# Minibinder mutations against a mannose-specific lectin

Target, isoform 2 of mannose-specific lectin from Mesangiospermae: MGRTTSSPKAMMRIATVAAILTILASTCMARNVLTNGEGLYAGQSLDVEQYKFIMQDDCNLVLYEYSTPIWASNTGVTGKNGCRAVMQRDGNFVVYDVNGRPVWASNSVRGNGNYILVLQKDRNVVIYGSDIWSTGTLLEHRVPTSFY

Starting design, a helical minibinder of 76 residues: SLVEGTLQAISVARGYVKKKNPTARGASELMDVIANAYAAFEAEYGGDPSKESIFEALEEVYEQLEELYERLIRQQ

Predicted complex (target, then binder):
Amino acid sequence: MGRTTSSPKAMMRIATVAAILTILASTCMARNVLTNGEGLYAGQSLDVEQYKFIMQDDCNLVLYEYSTPIWASNTGVTGKNGCRAVMQRDGNFVVYDVNGRPVWASNSVRGNGNYILVLQKDRNVVIYGSDIWSTGTLLEHRVPTSFY
Amino acid sequence: SLVEGTLQAISVARGYVKKKNPTARGASELMDVIANAYAAFEAEYGGDPSKESIFEALEEVYEQLEELYERLIRQQ
Repeated sequence: MGRTTSSPKAMMRIATVAAILTILASTCMARNVLTNGEGLYAGQSLDVEQYKFIMQDDCNLVLYEYSTPIWASNTGVTGKNGCRAVMQRDGNFVVYDVNGRPVWASNSVRGNGNYILVLQKDRNVVIYGSDIWSTGTLLEHRVPTSFY
Repeated sequence: SLVEGTLQAISVARGYVKKKNPTARGASELMDVIANAYAAFEAEYGGDPSKESIFEALEEVYEQLEELYERLIRQQ
């Protein structure tokens, strides 16, 4: 009811785009954003189109295109289970083991602020806020074969 | 929470609009983030007058990102 705006053209554009995206989201879209304090527990993922960014049960954080791993934290060899990847309020994205010890980090501390981590349709994973880190997996990049 | 996450997405998008060296890709990706946030927020809080300012902020920042995007692609 109180959603009226002073700009009918802007509201019409938003409503049209939102309706189209809502229809597509209800048929094929999945969650692709972490906000401050959110994380991926073991087995949880961000997903968009053919891309999956998953905190695996083996404590490896992996970006897949379909079934092909294209980037990994390479922490699966630590022998740890129950790891959790957290988008922190300080701008760092960190994988913690069950004891709260960090096993991997994006090393993107910028200070307390508002940050979001986005799995993008261009295959990249980017932290926005201070524009400080990505996986470097834009479609113009080759998939490193060593991440398997 | 959905409210807190939505406000954070708005804040990040507002910062991007004012960024010194934004990219058309970044603007486009954040437009998608804001549109999806709008859809999710409307599904939960549609018709709730106490949330009007958040809906308005989502609409406003989406328009600002769109204007930024259009400007950046014209410069290419």

The site was a patch of target strands bearing Val33, Thr35, Ile116, Val118, Gln120 and Tyr128, bordered by loops. On the binder's first helix, Gln8 hydrogen-bonded to target Thr35 and Asn36, Ser11 did so to target Asn114, and Val12 and Tyr16 leaned on target Tyr128. On its second helix, Leu30 and Val33 supplied nonpolar contacts, while Arg25 and Asp32 formed salt bridges with target Asp122 and Lys121, respectively.

All structures and outcomes here were predicted by a model, and none came from an experiment. Each step mutated the template, meaning the best design up to that point, and was compared with it.

## 1. Glu4→Asp/Glu29→Asp/Glu42→Gln/Tyr62→Glu

These mutations were predicted to be severely damaging. The model could not place the binder reliably, so the new contacts were unknown. In the template, Glu29 had rested against target Gln120, Glu4 had grazed target Arg89, and the other two had lacked lasting contacts. Shortening residue 29 or putting a charge in place of the third helix's aromatic Tyr62 might have hurt, but neither was tested alone.

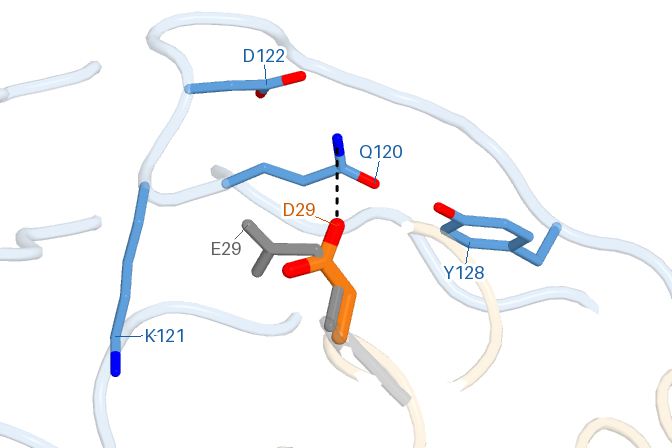
Glu29→Asp near target Gln120, Lys121, Asp122 and Tyr128, with the old side chain gray, the new one orange and target residues blue. These views use one predicted model apiece and draw its polar contacts as dashes; only those that persist from model to model count as bonds in the text.

## 2. Tyr16→Met/Gly26→Leu/Ala35→Tyr/Glu42→Ile

This variant scored far below the template and had no dependable placement. Binder Tyr16 had lain against target Tyr128 and Gly26 had skimmed it, while Ala35 and Glu42 had been outside the interface. Removing one ring and adding branched bulk beside the same tyrosine may have spoiled the fit, though no mutation could be singled out.

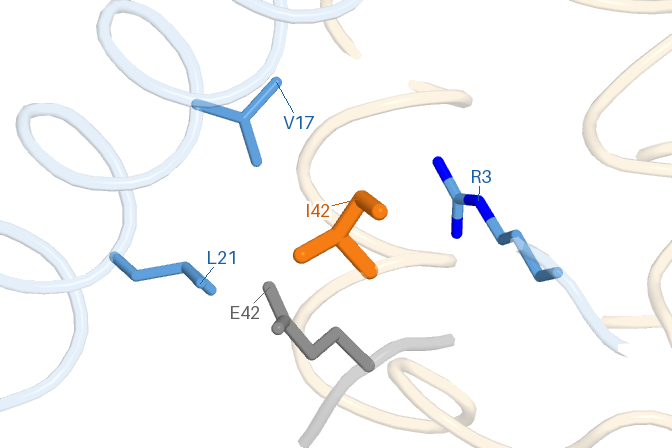
Glu42→Ile with target Arg3, Val17 and Leu21.

## 3. Arg25→Lys

Lysine was predicted to be tolerated. Like the arginine on the binder's second helix, it touched target Asp122 and formed a salt bridge with it. Either long, positive side chain evidently suited that acidic loop residue, and the template kept arginine.

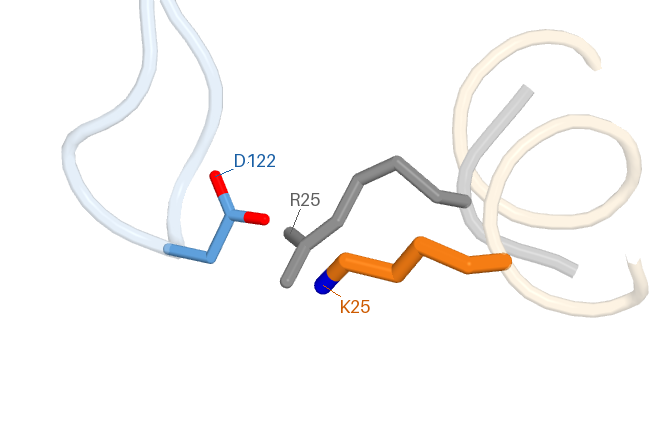
Arg25→Lys beside target Asp122.

## 4. Glu4→Leu

The mutant scored level with the template and was not adopted. Glu4, early in the binder's first helix, had only brushed target Arg89, and leucine made no lasting contact. The possible charge attraction therefore seemed to contribute little.

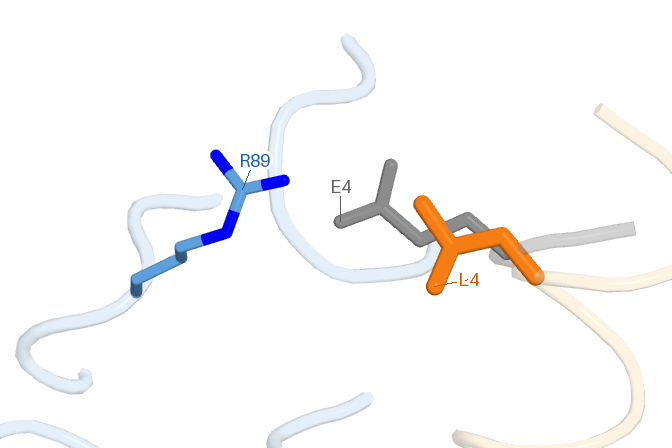
Glu4→Leu with target Arg89.

## 5. Glu4→Gln

Glutamine, too, was predicted to be tolerated. It kept the glutamate's size without its charge and lost the faint contact with target Arg89, while the binder settled differently. Position 4 appeared indifferent to acidic, neutral polar or nonpolar chemistry, and it stayed glutamate.

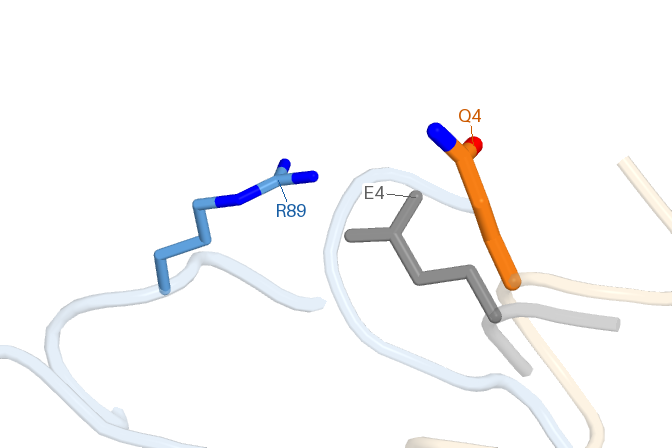
Glu4→Gln with target Arg89.

## 6. Tyr38→Phe

By the model, this variant was about as likely to bind as the template. Neither ring at this second-helix position engaged the target consistently. The binder moved, its Glu29 gaining a hydrogen bond to the backbone of target Lys121 and its Ala39 reaching target Leu21. These additions brought no net benefit, and tyrosine remained.

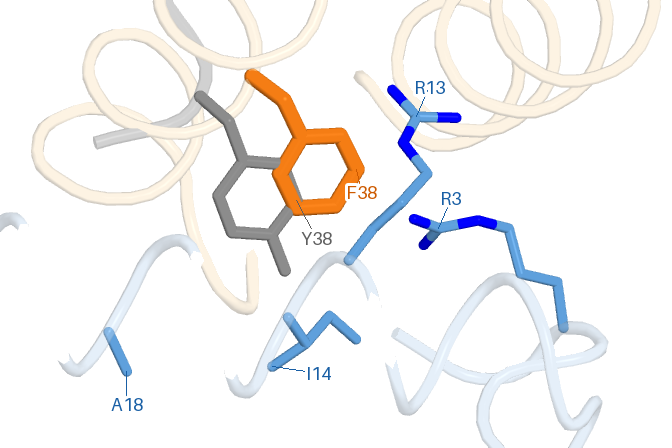
Tyr38→Phe with target Arg3, Arg13, Ile14 and Ala18.

## 7. Ala9→Gly/Leu30→Met/Ala35→Leu/Glu59→Tyr

The combination was predicted to impair binding. Binder residue 9 lost its light touch on target Ile116, Met30 met target Tyr128 as leucine had, and residue 35 stayed out of contact. Tyr59, on the third helix, newly hydrogen-bonded to the backbone of target Ser7 and lay against target Met11.

The binder also moved, separating its Val33 from the target's Val33. That loss, or glycine's tendency to loosen a helix, may have outweighed the new contacts, but the causes could not be separated.

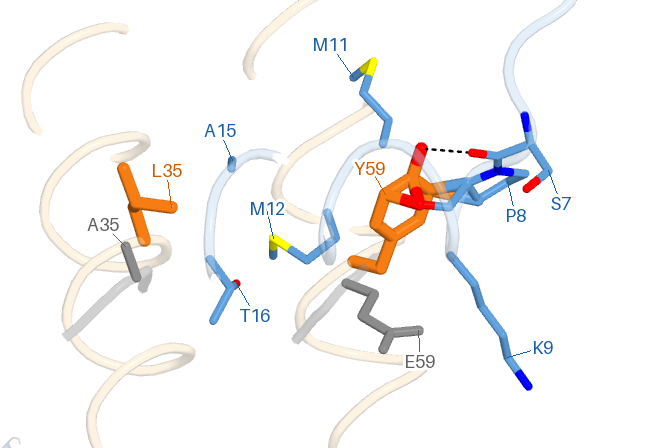
Glu59→Tyr and Ala35→Leu with target Ser7, Met11, Met12 and Thr16.

## 8. Asp32→Ala

Alanine here was predicted to be damaging. Asp32, on the binder's second helix, had formed a salt bridge with target Lys121, and the short, uncharged replacement offered no contact in return. Because this mutation came alone, it was good evidence that the charge pair mattered in the model.

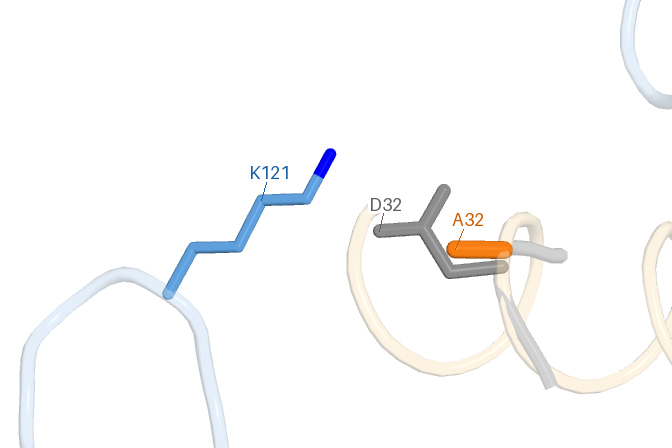
Asp32→Ala beside target Lys121.

## 9. Glu66→Asp

The shorter acid scored alongside the template and was set aside. Residue 66, on the binder's third helix, had no persistent target partner in either form. The binder changed position, but side-chain length here seemed unimportant.

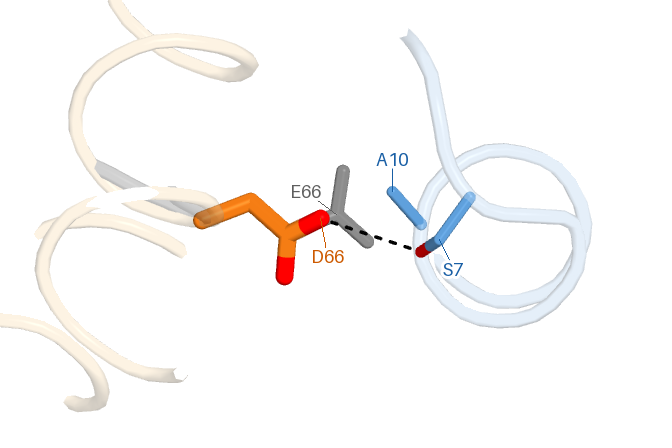
Glu66→Asp with target Ser7 and Ala10, the old binder overlaid on the new pose.

## 10. Glu66→Gln

Removing the charge was predicted to be tolerated. The binder again repositioned, and glutamine, like glutamate, stayed outside the interface. With no partner to satisfy, the position apparently had no need for an acid, and the template was unchanged.

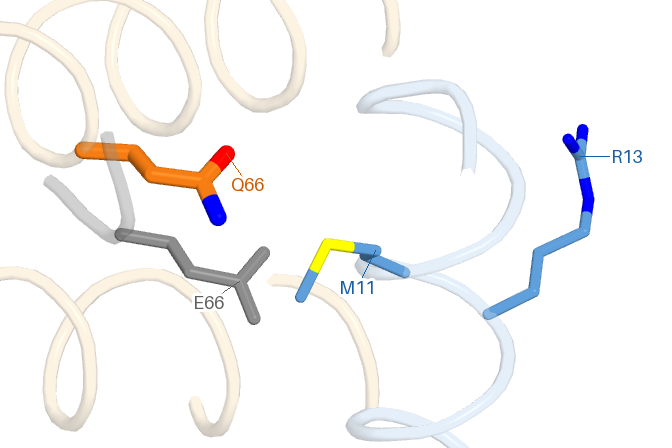
Glu66→Gln with target Met11 and Arg13.

## 11. Phe55→Tyr

This mutation left predicted binding essentially unchanged. Phe55, on the binder's third helix, had not engaged the target, and tyrosine's extra hydroxyl found no partner there either. Phenylalanine was retained.

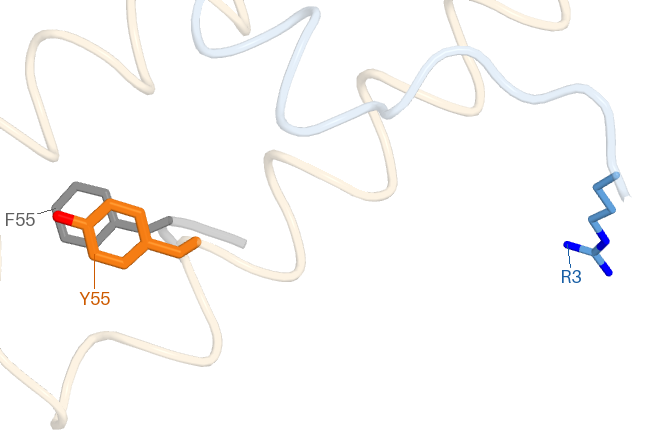
Phe55→Tyr with target Arg3.

## 12. Ala9→Ile

Isoleucine was predicted to improve binding, and the mutant became the template. Alanine, on the binder's first helix, had only just reached target Ile116. The larger side chain settled against target Thr35 as the binder adjusted its position. Threonine carries a methyl group as well as a hydroxyl, so a branched hydrocarbon probably covered this strand surface better than alanine could.

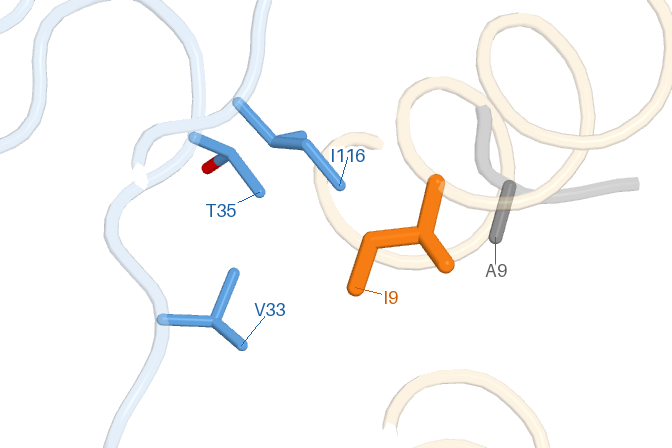
Ala9→Ile with target Val33, Thr35 and Ile116.

## 13. Gly26→Asn

This variant scored above the template and replaced it. Glycine, on the binder's second helix, had hardly reached target Tyr128. Asparagine lay against that ring and hydrogen-bonded to both Tyr128 and target Gln120. As the binder moved, its Glu29 also gained contact with target Lys121 and a hydrogen bond to the backbone of target Asp122.

A compact amide can donate and accept hydrogen bonds, which plausibly suited these polar neighbours. The leucine of step 2 could do neither, although its own effect was never isolated.

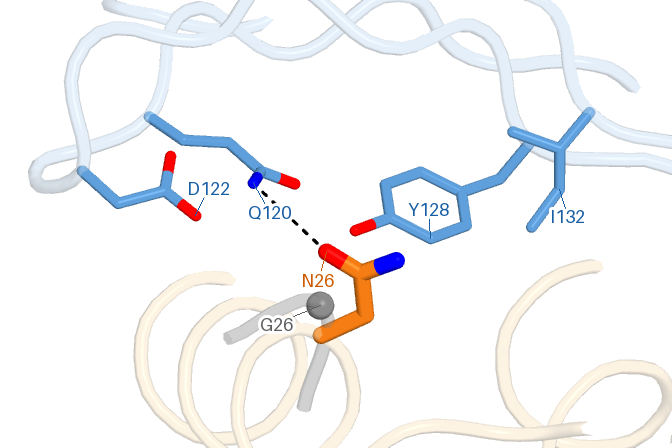
Gly26→Asn with target Gln120, Asp122, Tyr128 and Ile132.

## 14. Gly5→Arg/Gln8→Ile/Asn36→Asp/Ser53→Lys

Together, these mutations were predicted to be advantageous, and all were carried forward. On the binder's first helix, Gly5 had merely skimmed target Thr35. Arginine lay along that threonine, hydrogen-bonded to the backbone of target Val33 and formed a salt bridge with target Glu38. Ile8 gave up glutamine's hydrogen bonds to target Thr35 and Asn36, but nestled against both and against target Asn114.

Binder residue 36 kept a faint contact with target Asn32 and lost one with target Leu21, while residue 53 stayed clear of the target. Fuller coverage around Thr35 was a plausible source of the gain, but no single mutation could claim it.

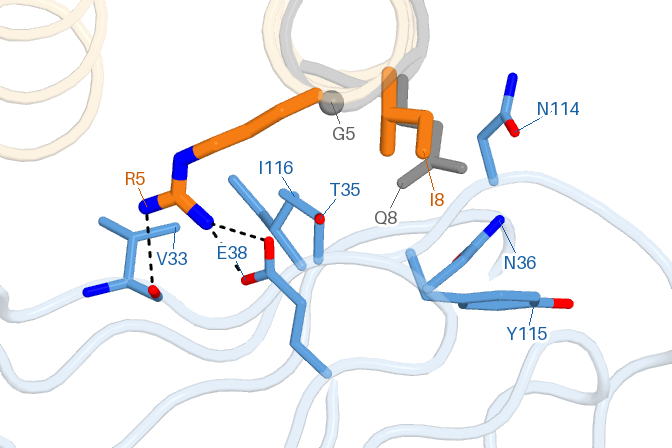
Gln8→Ile and Gly5→Arg with target Val33, Thr35, Asn36, Glu38 and Asn114.

## 15. Arg5→Ala

Alanine was predicted to be tolerated, though the template kept arginine. The salt bridge and backbone hydrogen bond disappeared, leaving a slight touch on target Thr35. The binder moved, bringing its Tyr38, Ala39 and Tyr62 against target Met12, Thr16 and Met11, respectively. Either these contacts compensated, or arginine's polar interactions had contributed little to step 14.

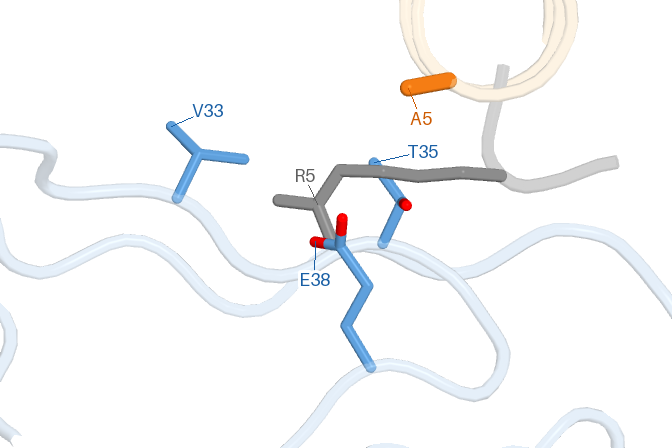
Arg5→Ala with target Val33, Thr35 and Glu38.

## 16. Glu29→Ala

This truncation scored on a par with the template and was not kept. Binder Glu29 had touched target Gln120 and Lys121 and hydrogen-bonded to the backbone of Lys121 and Asp122. Alanine retained only the Gln120 contact. Glutamate had also sat near the negative charge of Asp122, so relief from repulsion may have offset the lost bonds.

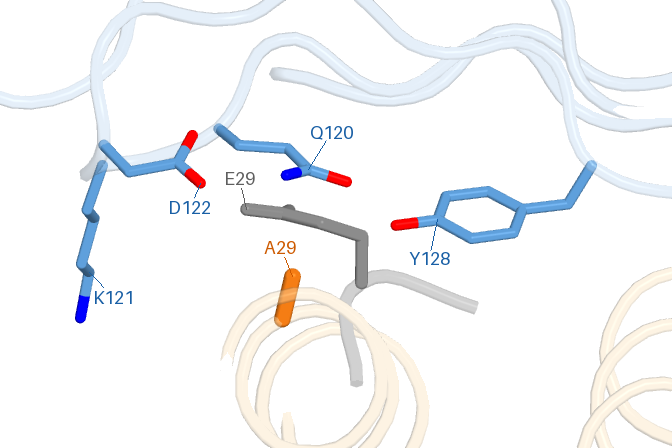
Glu29→Ala with target Gln120, Lys121, Asp122 and Tyr128.

## 17. Arg25→Gln

The model found this variant neither more nor less likely to bind. In the current template, binder Arg25 lay against target Leu138 and no longer bridged to Asp122. Glutamine touched Asp122 instead, while binder Tyr16 and Lys19 lost their contacts with target Ile132. These peripheral contacts seemed dispensable, and arginine stayed.

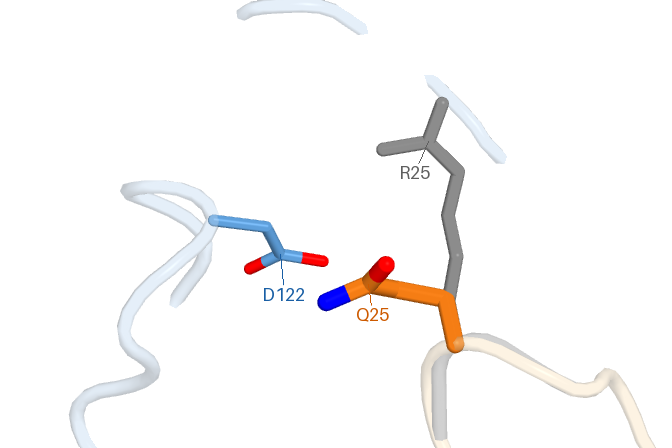
Arg25→Gln beside target Asp122, the old binder overlaid on the new pose.

## 18. Arg25→Ala

Alanine was also predicted to be tolerated, and was not adopted. It gave up the contact with target Leu138 and only grazed target Asp122. In this template, binder position 25 appeared to need neither a positive charge nor a long side chain.

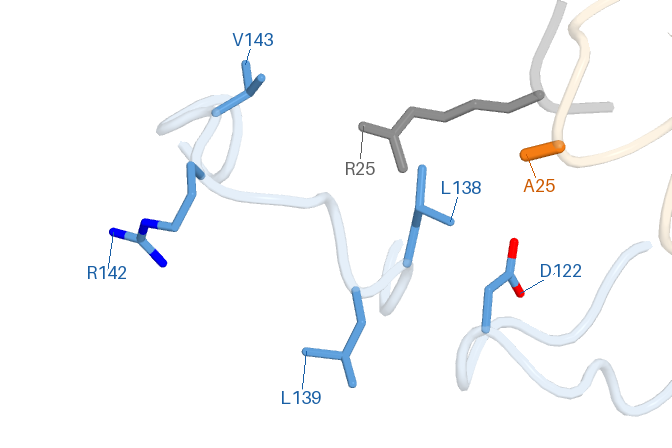
Arg25→Ala with target Asp122, Leu138, Leu139 and Arg142.

## 19. Thr23→Ser

Serine scored much like the template, which was retained. Neither residue, in the loop between the binder's first two helices, held on to the target. The binder shifted and its Tyr16 and Lys19 again parted from target Ile132, reinforcing the impression that those contacts were optional.

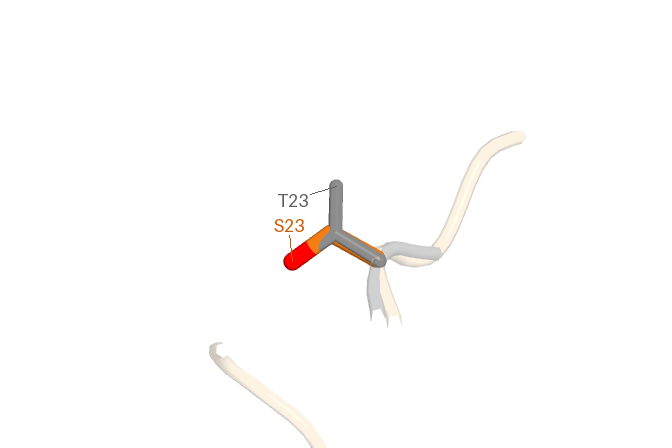
Thr23→Ser, the old binder overlaid on the new pose, with no target residue near enough to be drawn.

## The final design

The best design came from step 14 and carried Gly5→Arg/Gln8→Ile/Ala9→Ile/Gly26→Asn/Asn36→Asp/Ser53→Lys. It scored far above the starting design, and the model was confident of its interface.

Final sequence: SLVERTLIIISVARGYVKKKNPTARNASELMDVIADAYAAFEAEYGGDPSKEKIFEALEEVYEQLEELYERLIRQQ

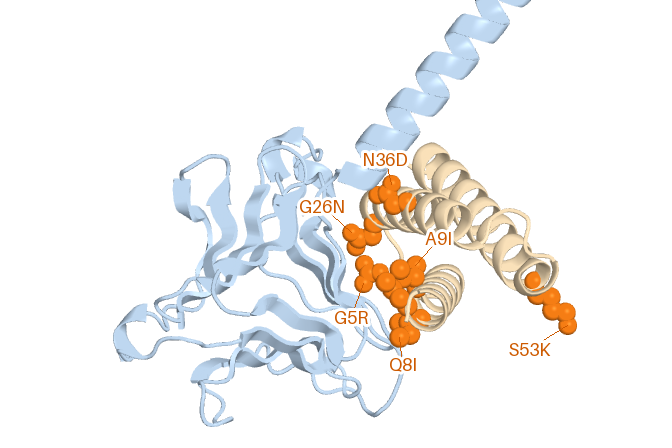
The whole final complex, with the target pale blue, the binder pale orange and side chains differing from the start as orange spheres.

## What the predictions favored

The clearest preferences were for a branched nonpolar residue at binder position 9 against target Thr35, a small amide at 26 bonding to target Gln120 and Tyr128, and an acid at 32 facing target Lys121. Each rested on a single mutation. Binder Ile8 and Arg5 added coverage around Thr35, but isoleucine was never tested alone and arginine proved replaceable.

The remaining core of the interface was inherited from the start, and its requirements were not isolated. Binder Ser11 hydrogen-bonded to target Asn114, and Val12 sat among target Asn114, Tyr115, Ile116 and Tyr128. Binder Tyr16 and Leu30 flanked that same Tyr128, while binder Val33 met target Val33 and Val118. Binder positions 4, 23, 25, 29, 38, 55 and 66 accepted the single substitutions tried.

The predictions argued against stripping the acid from binder position 32. More tentatively, they warned against glycine at 9 and against losing the ring at 16 while adding nonpolar bulk at 26. New contacts with the target's N-terminal segment never came with a predicted gain, so the model favored a closer fit around target Thr35, Gln120 and Tyr128.